The starting design is an antibody Fv that sits against a mostly helical face of a bacterial ABM domain-containing protein, held mainly by its heavy-chain loops. All structures and binding effects described here come from computation, not measurement.

Target: MSPPSPPCYAVIFVSKQSAQKDGYEETAEHMLELAKRQPGFLDVLSVRGENGTGITISYWTDEKAIKAWKDQPEHQQARWQGRTKWYEGYSVQIVKVERAYSL

Starting design: VH: EVQLVESGGGLVQPGRSLRLSCTASGFTLSDAFMDWVRQAPGKGLEWVAEIDPKRFNYHTEYAESVKGRFTISRDDSKSIVYLQMNSLRTEDTALYYCTRLGYEYTRTLVFPYYDVWGKGTTVTVSS VL: DIQMTQSPSSVSASVGDRVTITCRASQSVRNFLNWYQQKPGKAPKLLIYKASTLYSGVPSRFSGSGSGTDFTLTISSLQPEDFASYFCQQTYYSPPTFGGGTKVEME

Computed backbone of the complex, before any changes:
């Protein structure tokens, strides 16, 4: 799994899943496919631990692309589902990737 | 009884600051998404800002017209939501409402609405 | 931003009349459309959400219809307490946006 070459931006999403998971897997798959088609999308990695802790890192060319994705209406709906149903909590960090290495 | 009561409005000159307060009662503020919505004289309603509950790290969103000048915040222990308004302009003149965001969700969709409103507090910005 | 256009801006009506208010979105907002009532000097109140779902405690004489870009609020038989202003709101796009309002006043 090689990260995109800098310069780029990463959105680090850390979440804790709730007991209310109805519709989550279906929506997560749709959001992944939709994100891949967004202008400025570079890559995404996502994992979820057995205790419900999940980490998703998405990579973007610039902050405008990140904002456009945040405001995309289907993504906004998924974000609402997370805020009201799927997540006990989450945090988001937006970082600039200055250097990257891979094996 | 669920209530929101705004205070802190007044007459100020352009470039000055005001802080609005919204006192919540009858529900647990720490669980709620809270918004400010304003209405200029003779105009429609305009969304101003939103703040998430603590479990979502008090994330905030702002209308483009106020971004960088206004700050929404909350003190859950006092059941108060604030709107700090800096660098006020004449176009900020409005009746400011505090609102609670309600919602209904299905398996795939969420439908938000403002289920509780205060009566508002008037901010007038003029020379 | 999504523009919400309400019409008419005001309507004069009598108790018992059927009143129809329309709201048009500049792009499809699907059924993410709310209606609010506001009486002078009072806080706004939610009437309808999801375009057609009555909020708890709202009298059944209020109804909403429409989807996409065109929406209607109907009061089937106007009552004295219904003289007020009415606003639509879309919640599909960020930021949420409101119509300019319709004032229903006594003829």
């Amino acid at each position: 799994m090689s990260p995109p070459s800098p310069p780029c931006y990463a959105v680090i999403f850390v979440s804790k899943q709730s007991a209310q998971k109805d519709g989550y897997e279906e929506t997560a798959e749709h959001m992944l496919e939709l994100a891949k088609r967004q202008p400025g999308f570079l890559d995404v990695l996502s994992v979820r631990g057995e205790n419900g802790t999940g980490i998703t890192i998405s990579y973007w060319t610039d902050e405008k692309a990140i904002k456009a994705w945040k405001d995309q209406p289907e993504h906004q709906q998924a974000r609402w589902q997370g805020r009201t149903k799927w997540y006990e909590g989450y945090s988001v960090q937006i970082v600039k990737v200055e250097r990257a290495y891979s094996l | 009884e669920v209530q929101l009561v705004e205070s802190g409005g007044g007459l100020v000159q352009p470039g000055r600051s005001l802080r609005l307060s919204c006192t919540a009662s009858g529900f647990t503020l720490s669980d709620a998404f809270m918004d400010w919505v304003r209405q200029a004289p003779g105009k429609g309603l305009e969304w101003v800002a939103e703040i998430d509950p603590k479990r979502f790290n008090y994330h905030t969103e702002y209308a483009e017209s106020v971004k960088g000048r206004f700050t929404i915040s909350r003190d859950d222990s006092k059941s108060i939501v604030y709107l700090q308004m800096n660098s006020l302009r004449t176009e900020d003149t409005a009746l400011y409402y505090c609102t609670r965001l309600g919602y209904e969700y299905t398996r795939t969709l969420v439908f938000p609405y403002y289920d509780v409103w205060g009566k508002g507090t008037t901010v007038t910005v003029s020379s | 931003d999504i523009q919400m256009t309400q019409s008419p801006s005001s309507v004069s009506a009598s108790v018992g009349d059927r009143v129809t208010i329309t709201c048009r979105a500049s792009q499809s907002v699907r059924n993410f459309l709310n209606w609010y009532q506001q009486k002078p000097g009072k806080a706004p109140k939610l009437l309808i959400y999801k375009a057609s779902t009555l909020y708890s405690g709202v009298p059944s004489r209020f109804s909403g219809s429409g989807s996409g870009t065109d929406f209607t609020l109907t009061i089937s038989s106007l009552q004295p307490e219904d003289f007020a202003s009415y606003f639509c709101q879309q919640t599909y796009y960020s930021p949420p946006t409101f119509g300019g309002g319709t004032k229903v006043e006594m003829e």

Numbering runs sequentially along each chain. Binder residues are marked heavy or light, and unmarked residues are the target's.

Heavy E50 and heavy D52 form salt bridges with R83, which heavy F33 and heavy F56 flank. The long CDR-H3 loop covers Q77, W80, Q81, T84 and K85, while the light chain meets P73, Q76 and Q77. Each design is built from and compared with the reference, the best design so far.

Could heavy Y105R + light Y92W give the binder a tighter hold on the target?

Result: Yes, a tighter hold is predicted, and this becomes the reference. Heavy R105 keeps the tyrosine's contacts with Q20, T84 and K85, despite sharing the charge of K85. Light W92 loses a backbone hydrogen bond to Q76, but its larger ring reaches Q77 as well as P73. Elsewhere, heavy R55 gains a backbone bond with Y90. Neither swap can be credited alone.

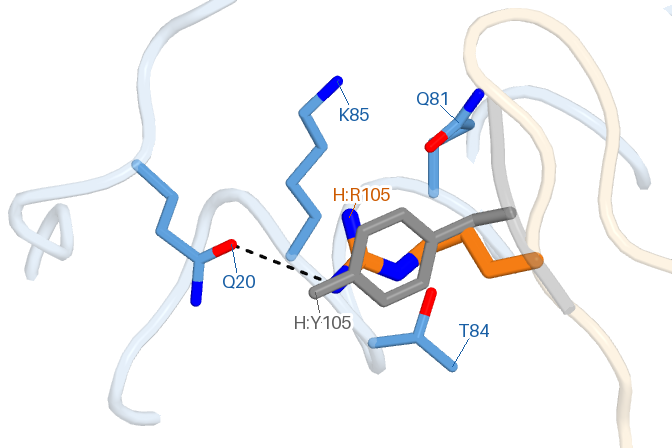
Heavy Y105R is shown with the old side chain gray, the new one orange, and target Q20, Q81, T84 and K85 blue. In every panel, a dashed line is a polar contact in that particular model; the text follows the consensus of the predictions, so the two can differ.

Does heavy P112R + light W92Y undermine what the reference already does well?

Result: No, it is predicted to keep pace, and the reference stays. Heavy R112 lies against W80 as the proline does, while the restored light Y92 touches P73 but gives up Q77.

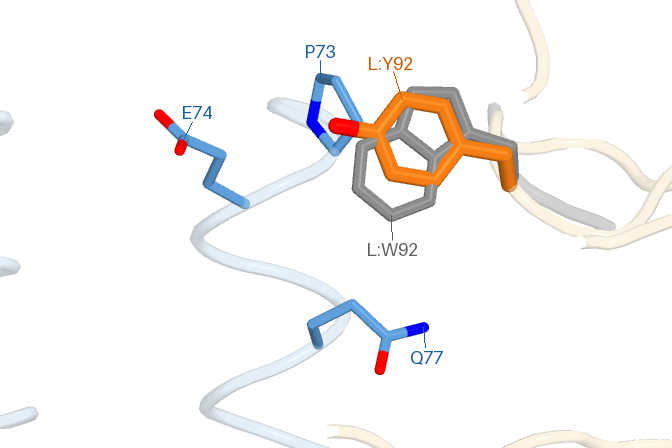
Light W92Y appears beside target P73, E74 and Q77.

Judge the heavy V110I + light Y93R design: does binding drop?

Result: Yes, predicted binding drops, so neither swap is kept. Heavy I110 retains Q77, W80 and Q81, and light R93 retains P73, so local contacts do not explain the decline. Farther off, heavy R55 loses its bond with Y90 and heavy N57 leaves S91.

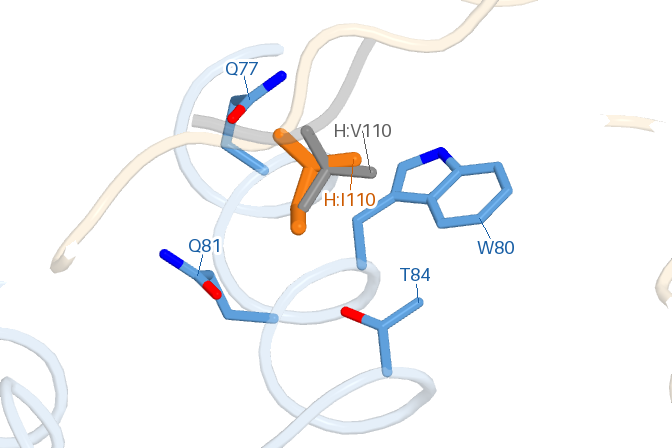
Heavy V110I is shown among target Q77, W80, Q81 and T84.

Classify the effect of heavy F33W + heavy R55K + heavy R105V on affinity: enhancing, neutral or detrimental?

Result: Neutral, as modelled, and the reference stands. Heavy W33 adds contact with W80, heavy K55 trades the Y90 bond for contact with E88, and heavy V105 keeps only T84. Gains and losses may cancel.

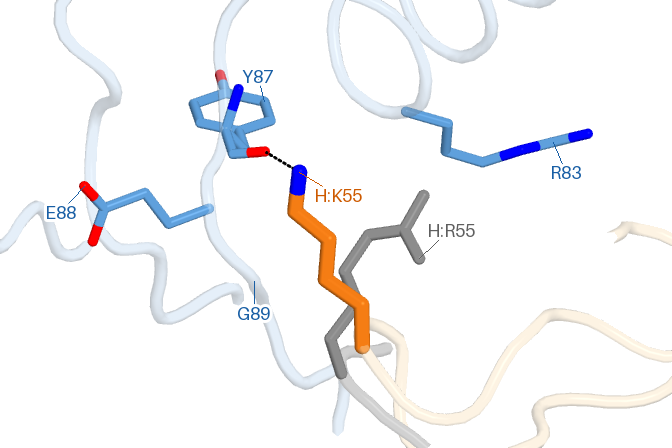
Heavy R55K appears with target R83, Y87, E88 and G89.

What consequence does heavy F56V have for binding?

Result: Predicted binding becomes stronger, and the swap joins the reference. The phenylalanine spans R83, G89 and Y90, whereas valine touches only R83. However, heavy F33 now reaches W80 and T84, and heavy R55 bonds to the backbone of R83 in place of Y90. Removing the bulky ring may let neighbouring residues settle against the helix.

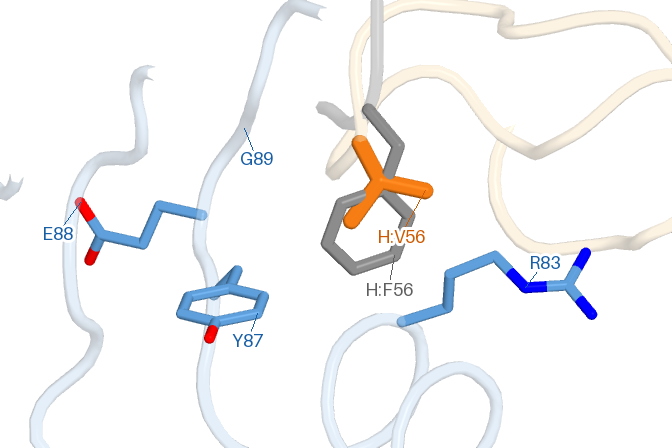
Heavy F56V is shown near target R83, Y87, E88 and G89, with the old binder laid onto the new pose.

If heavy R55K were adopted, would it be worth keeping?

Result: Not especially; computed binding barely changes, and it is left out. Lysine loses the arginine's hydrogen bonds to the backbone of R83 and Y87 and only grazes the surface, suggesting that those bonds add little.

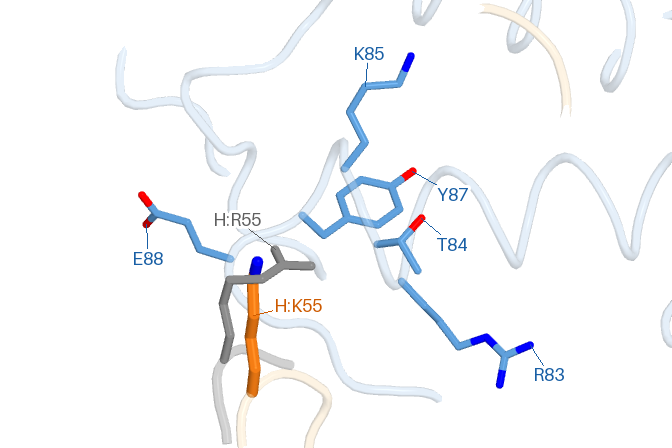
Heavy R55K appears alongside target R83, T84, Y87 and E88.

Could heavy F33D + heavy Y103K + light Y93M tighten the binder's hold?

Result: No, a far looser hold is predicted, and the design is dropped. In the reference, heavy F33 covers W80, R83 and T84, heavy Y103 meets T84, and light Y93 meets P73. The new design cannot be placed reliably, so its contacts are unknown. Replacing three aromatic rings, two of them with charges, plausibly strips away useful packing.

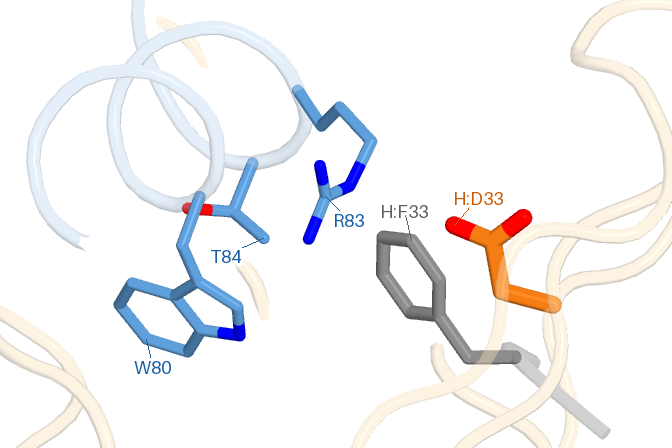
Heavy F33D is shown with target W80, R83 and T84.

Does heavy T108A undermine the reference's grip?

Result: No, it keeps pace in the prediction, though it is not adopted. The backbone hydrogen bond to Q81 disappears, as does the salt bridge from heavy R107 to D22, so neither seems essential.

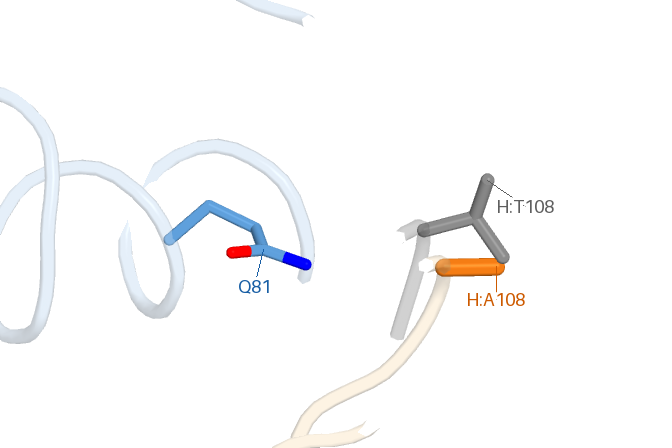
Heavy T108A appears next to target Q81.

Judge the light Y93F design: does binding fall?

Result: No, modelled binding holds steady, and the reference is unchanged. Either ring rests on P73, which suggests that the tyrosine's hydroxyl is dispensable.

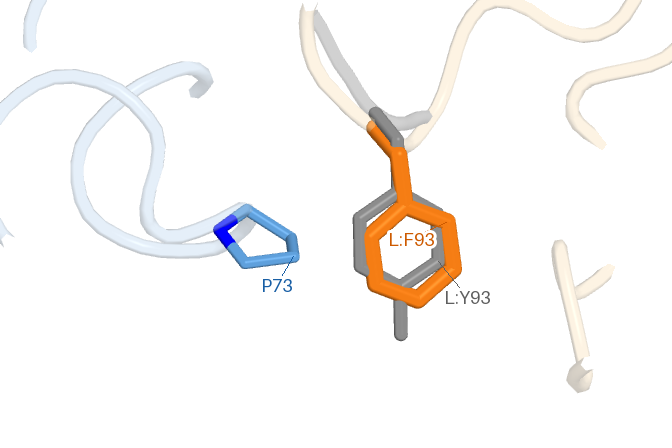
Light Y93F is shown beside target P73.

Is heavy R107K + heavy L109F enhancing, neutral or detrimental to affinity?

Result: Neutral for predicted affinity, so neither swap carries forward. Heavy K107 lacks the arginine's salt bridges with D22 and E26, while heavy F109 lies against Q77 like the leucine, finding no new partner for its extra bulk.

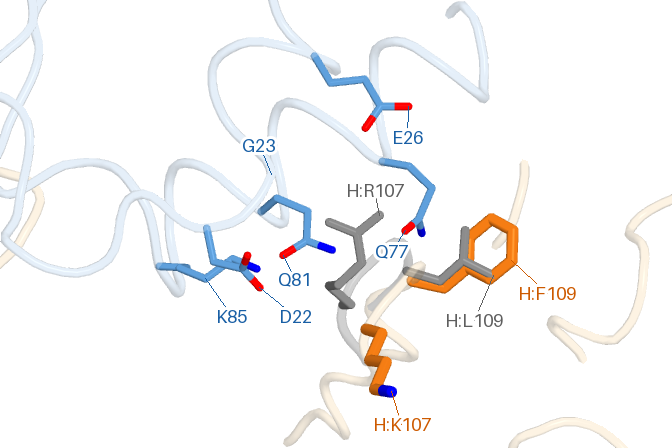
Heavy R107K + heavy L109F appear with target D22, E26, Q77 and Q81.

What does heavy R107K on its own do to binding?

Result: Essentially nothing in the prediction, and the reference stays. The bridges to D22 and E26 again vanish, leaving lysine to brush Q81 and K85. These charge pairs may gain little over interacting with water.

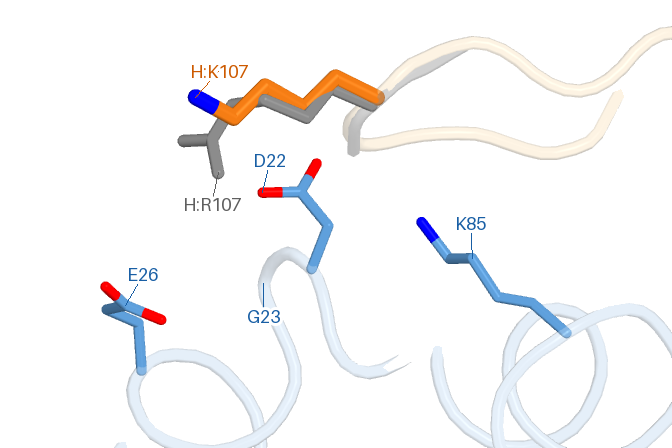
Heavy R107K is shown near target D22, G23, E26 and K85.

If heavy P53L + heavy R55Q + heavy L101I were adopted, would they be worth keeping?

Result: Yes, predicted binding improves, and all three enter the reference. Heavy Q55 pairs backbone to backbone with Y90, replacing the arginine's bonds to R83 and Y87. Heavy I101 stays against W80, and heavy position 53 has no consistent target contact before or after. A change in CDR-H2 shape or a closer fit at W80 could be responsible, but no swap is isolated.

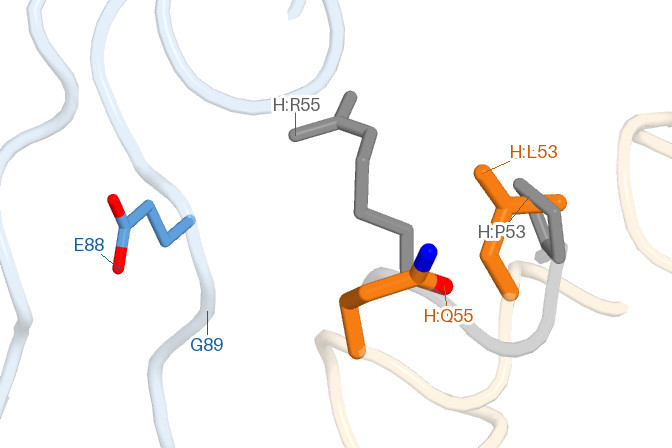
Heavy R55Q + heavy P53L appear near target E88 and G89, with the old binder laid onto the new pose.

Could heavy D52T give the binder a firmer hold?

Result: No, the computed hold is far looser, and aspartate stays. Threonine cannot replace the salt bridge with R83 and scarcely reaches that residue. This single swap points to the charge pair as an anchor, perhaps because surrounding side chains partly shelter it from water.

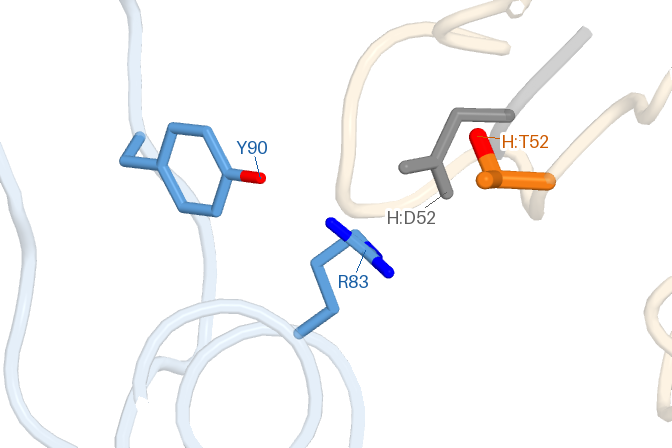
Heavy D52T is shown with target R83 and Y90.

Does heavy V56I + heavy R107N undermine what the reference does well?

Result: No, it is expected to keep pace, and the reference remains. Heavy V56 touches Y90 in this reference, and isoleucine adds R83. Heavy N107 gives up the D22 salt bridge and the backbone bond to Q81, consistent with a tolerant position.

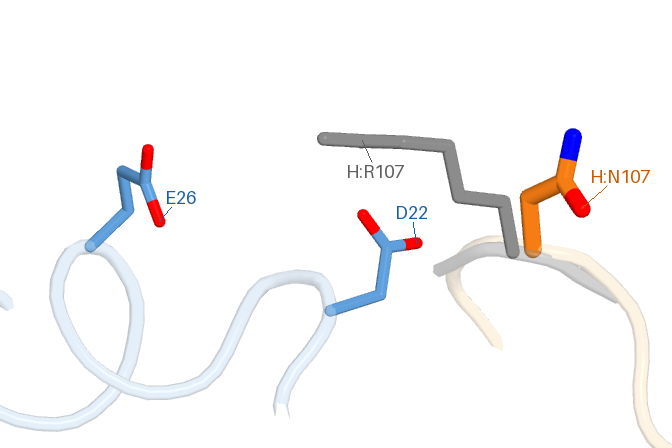
Heavy R107N appears near target D22 and E26.

Judge the heavy V56L + heavy V110I design: does binding drop?

Result: Yes, it drops in the prediction, and both swaps are discarded. Heavy L56 adds R83 and heavy I110 keeps the valine's partners, but heavy Q55 loses its Y90 bond and heavy R105 leaves Q81 and K85. Both designs containing heavy V110I fare worse, hinting that the extra carbon crowds a snug site, although that swap is never tested alone.

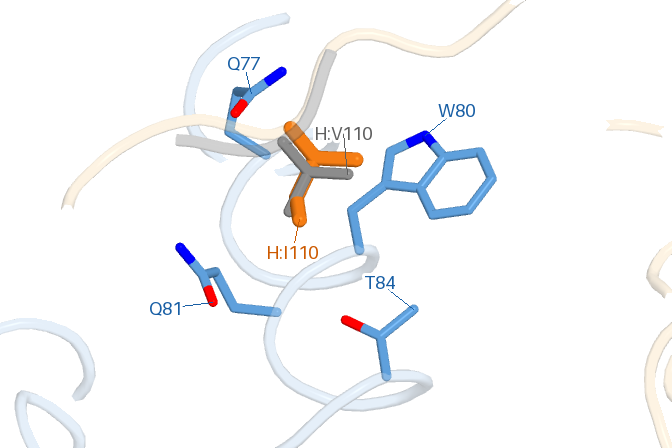
Heavy V110I is shown against target Q77, W80, Q81 and T84.

Classify heavy N57H + heavy R107K: enhancing, neutral or detrimental?

Result: Neutral for computed affinity, so the reference stands. Heavy H57 meets S91, where the asparagine has no steady partner, while heavy K107 loses the links to D22 and Q81.

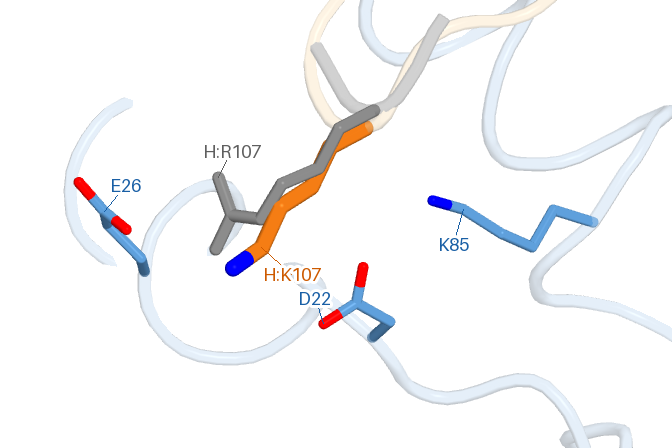
Heavy R107K appears with target D22, E26 and K85.

The best design overall carries heavy P53L + heavy R55Q + heavy F56V + heavy L101I + heavy Y105R + light Y92W. It is predicted to bind far better than the start, with moderate confidence in the modelled interface.

Final design: VH: EVQLVESGGGLVQPGRSLRLSCTASGFTLSDAFMDWVRQAPGKGLEWVAEIDLKQVNYHTEYAESVKGRFTISRDDSKSIVYLQMNSLRTEDTALYYCTRIGYERTRTLVFPYYDVWGKGTTVTVSS VL: DIQMTQSPSSVSASVGDRVTITCRASQSVRNFLNWYQQKPGKAPKLLIYKASTLYSGVPSRFSGSGSGTDFTLTISSLQPEDFASYFCQQTWYSPPTFGGGTKVEME

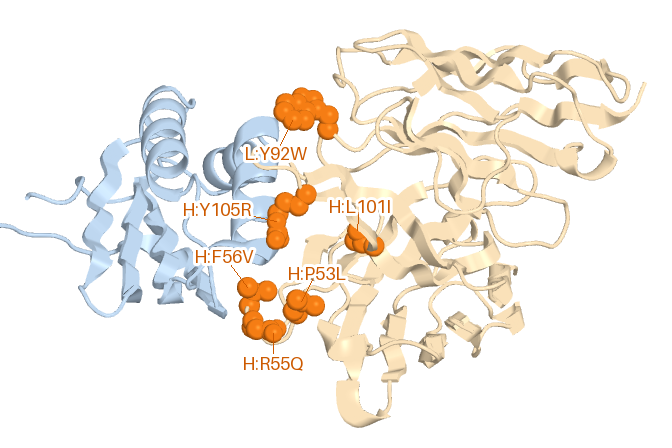
The whole final complex is shown with the target pale blue, the binder pale orange, and side chains that differ from the start as orange spheres.

The predictions favor a binder built around target R83 and W80. R83 is met by acids at heavy 50 and heavy 52, the latter with the clearest evidence. W80 and T84 are covered by aromatic rings at heavy 33 and heavy 103 and aliphatic side chains at heavy 101 and heavy 110, while rings at light 92 and light 93 cover P73. At heavy 56, valine is favored over phenylalanine. The other retained swaps are supported only in combination.

Heavy 107, heavy 108 and heavy 109 tolerate the swaps tried, even where polar bonds are lost, so a visible contact need not be a valuable one. The predictions argue against removing the charge at heavy 52, against stripping several interface rings at once and, more tentatively, against enlarging heavy V110.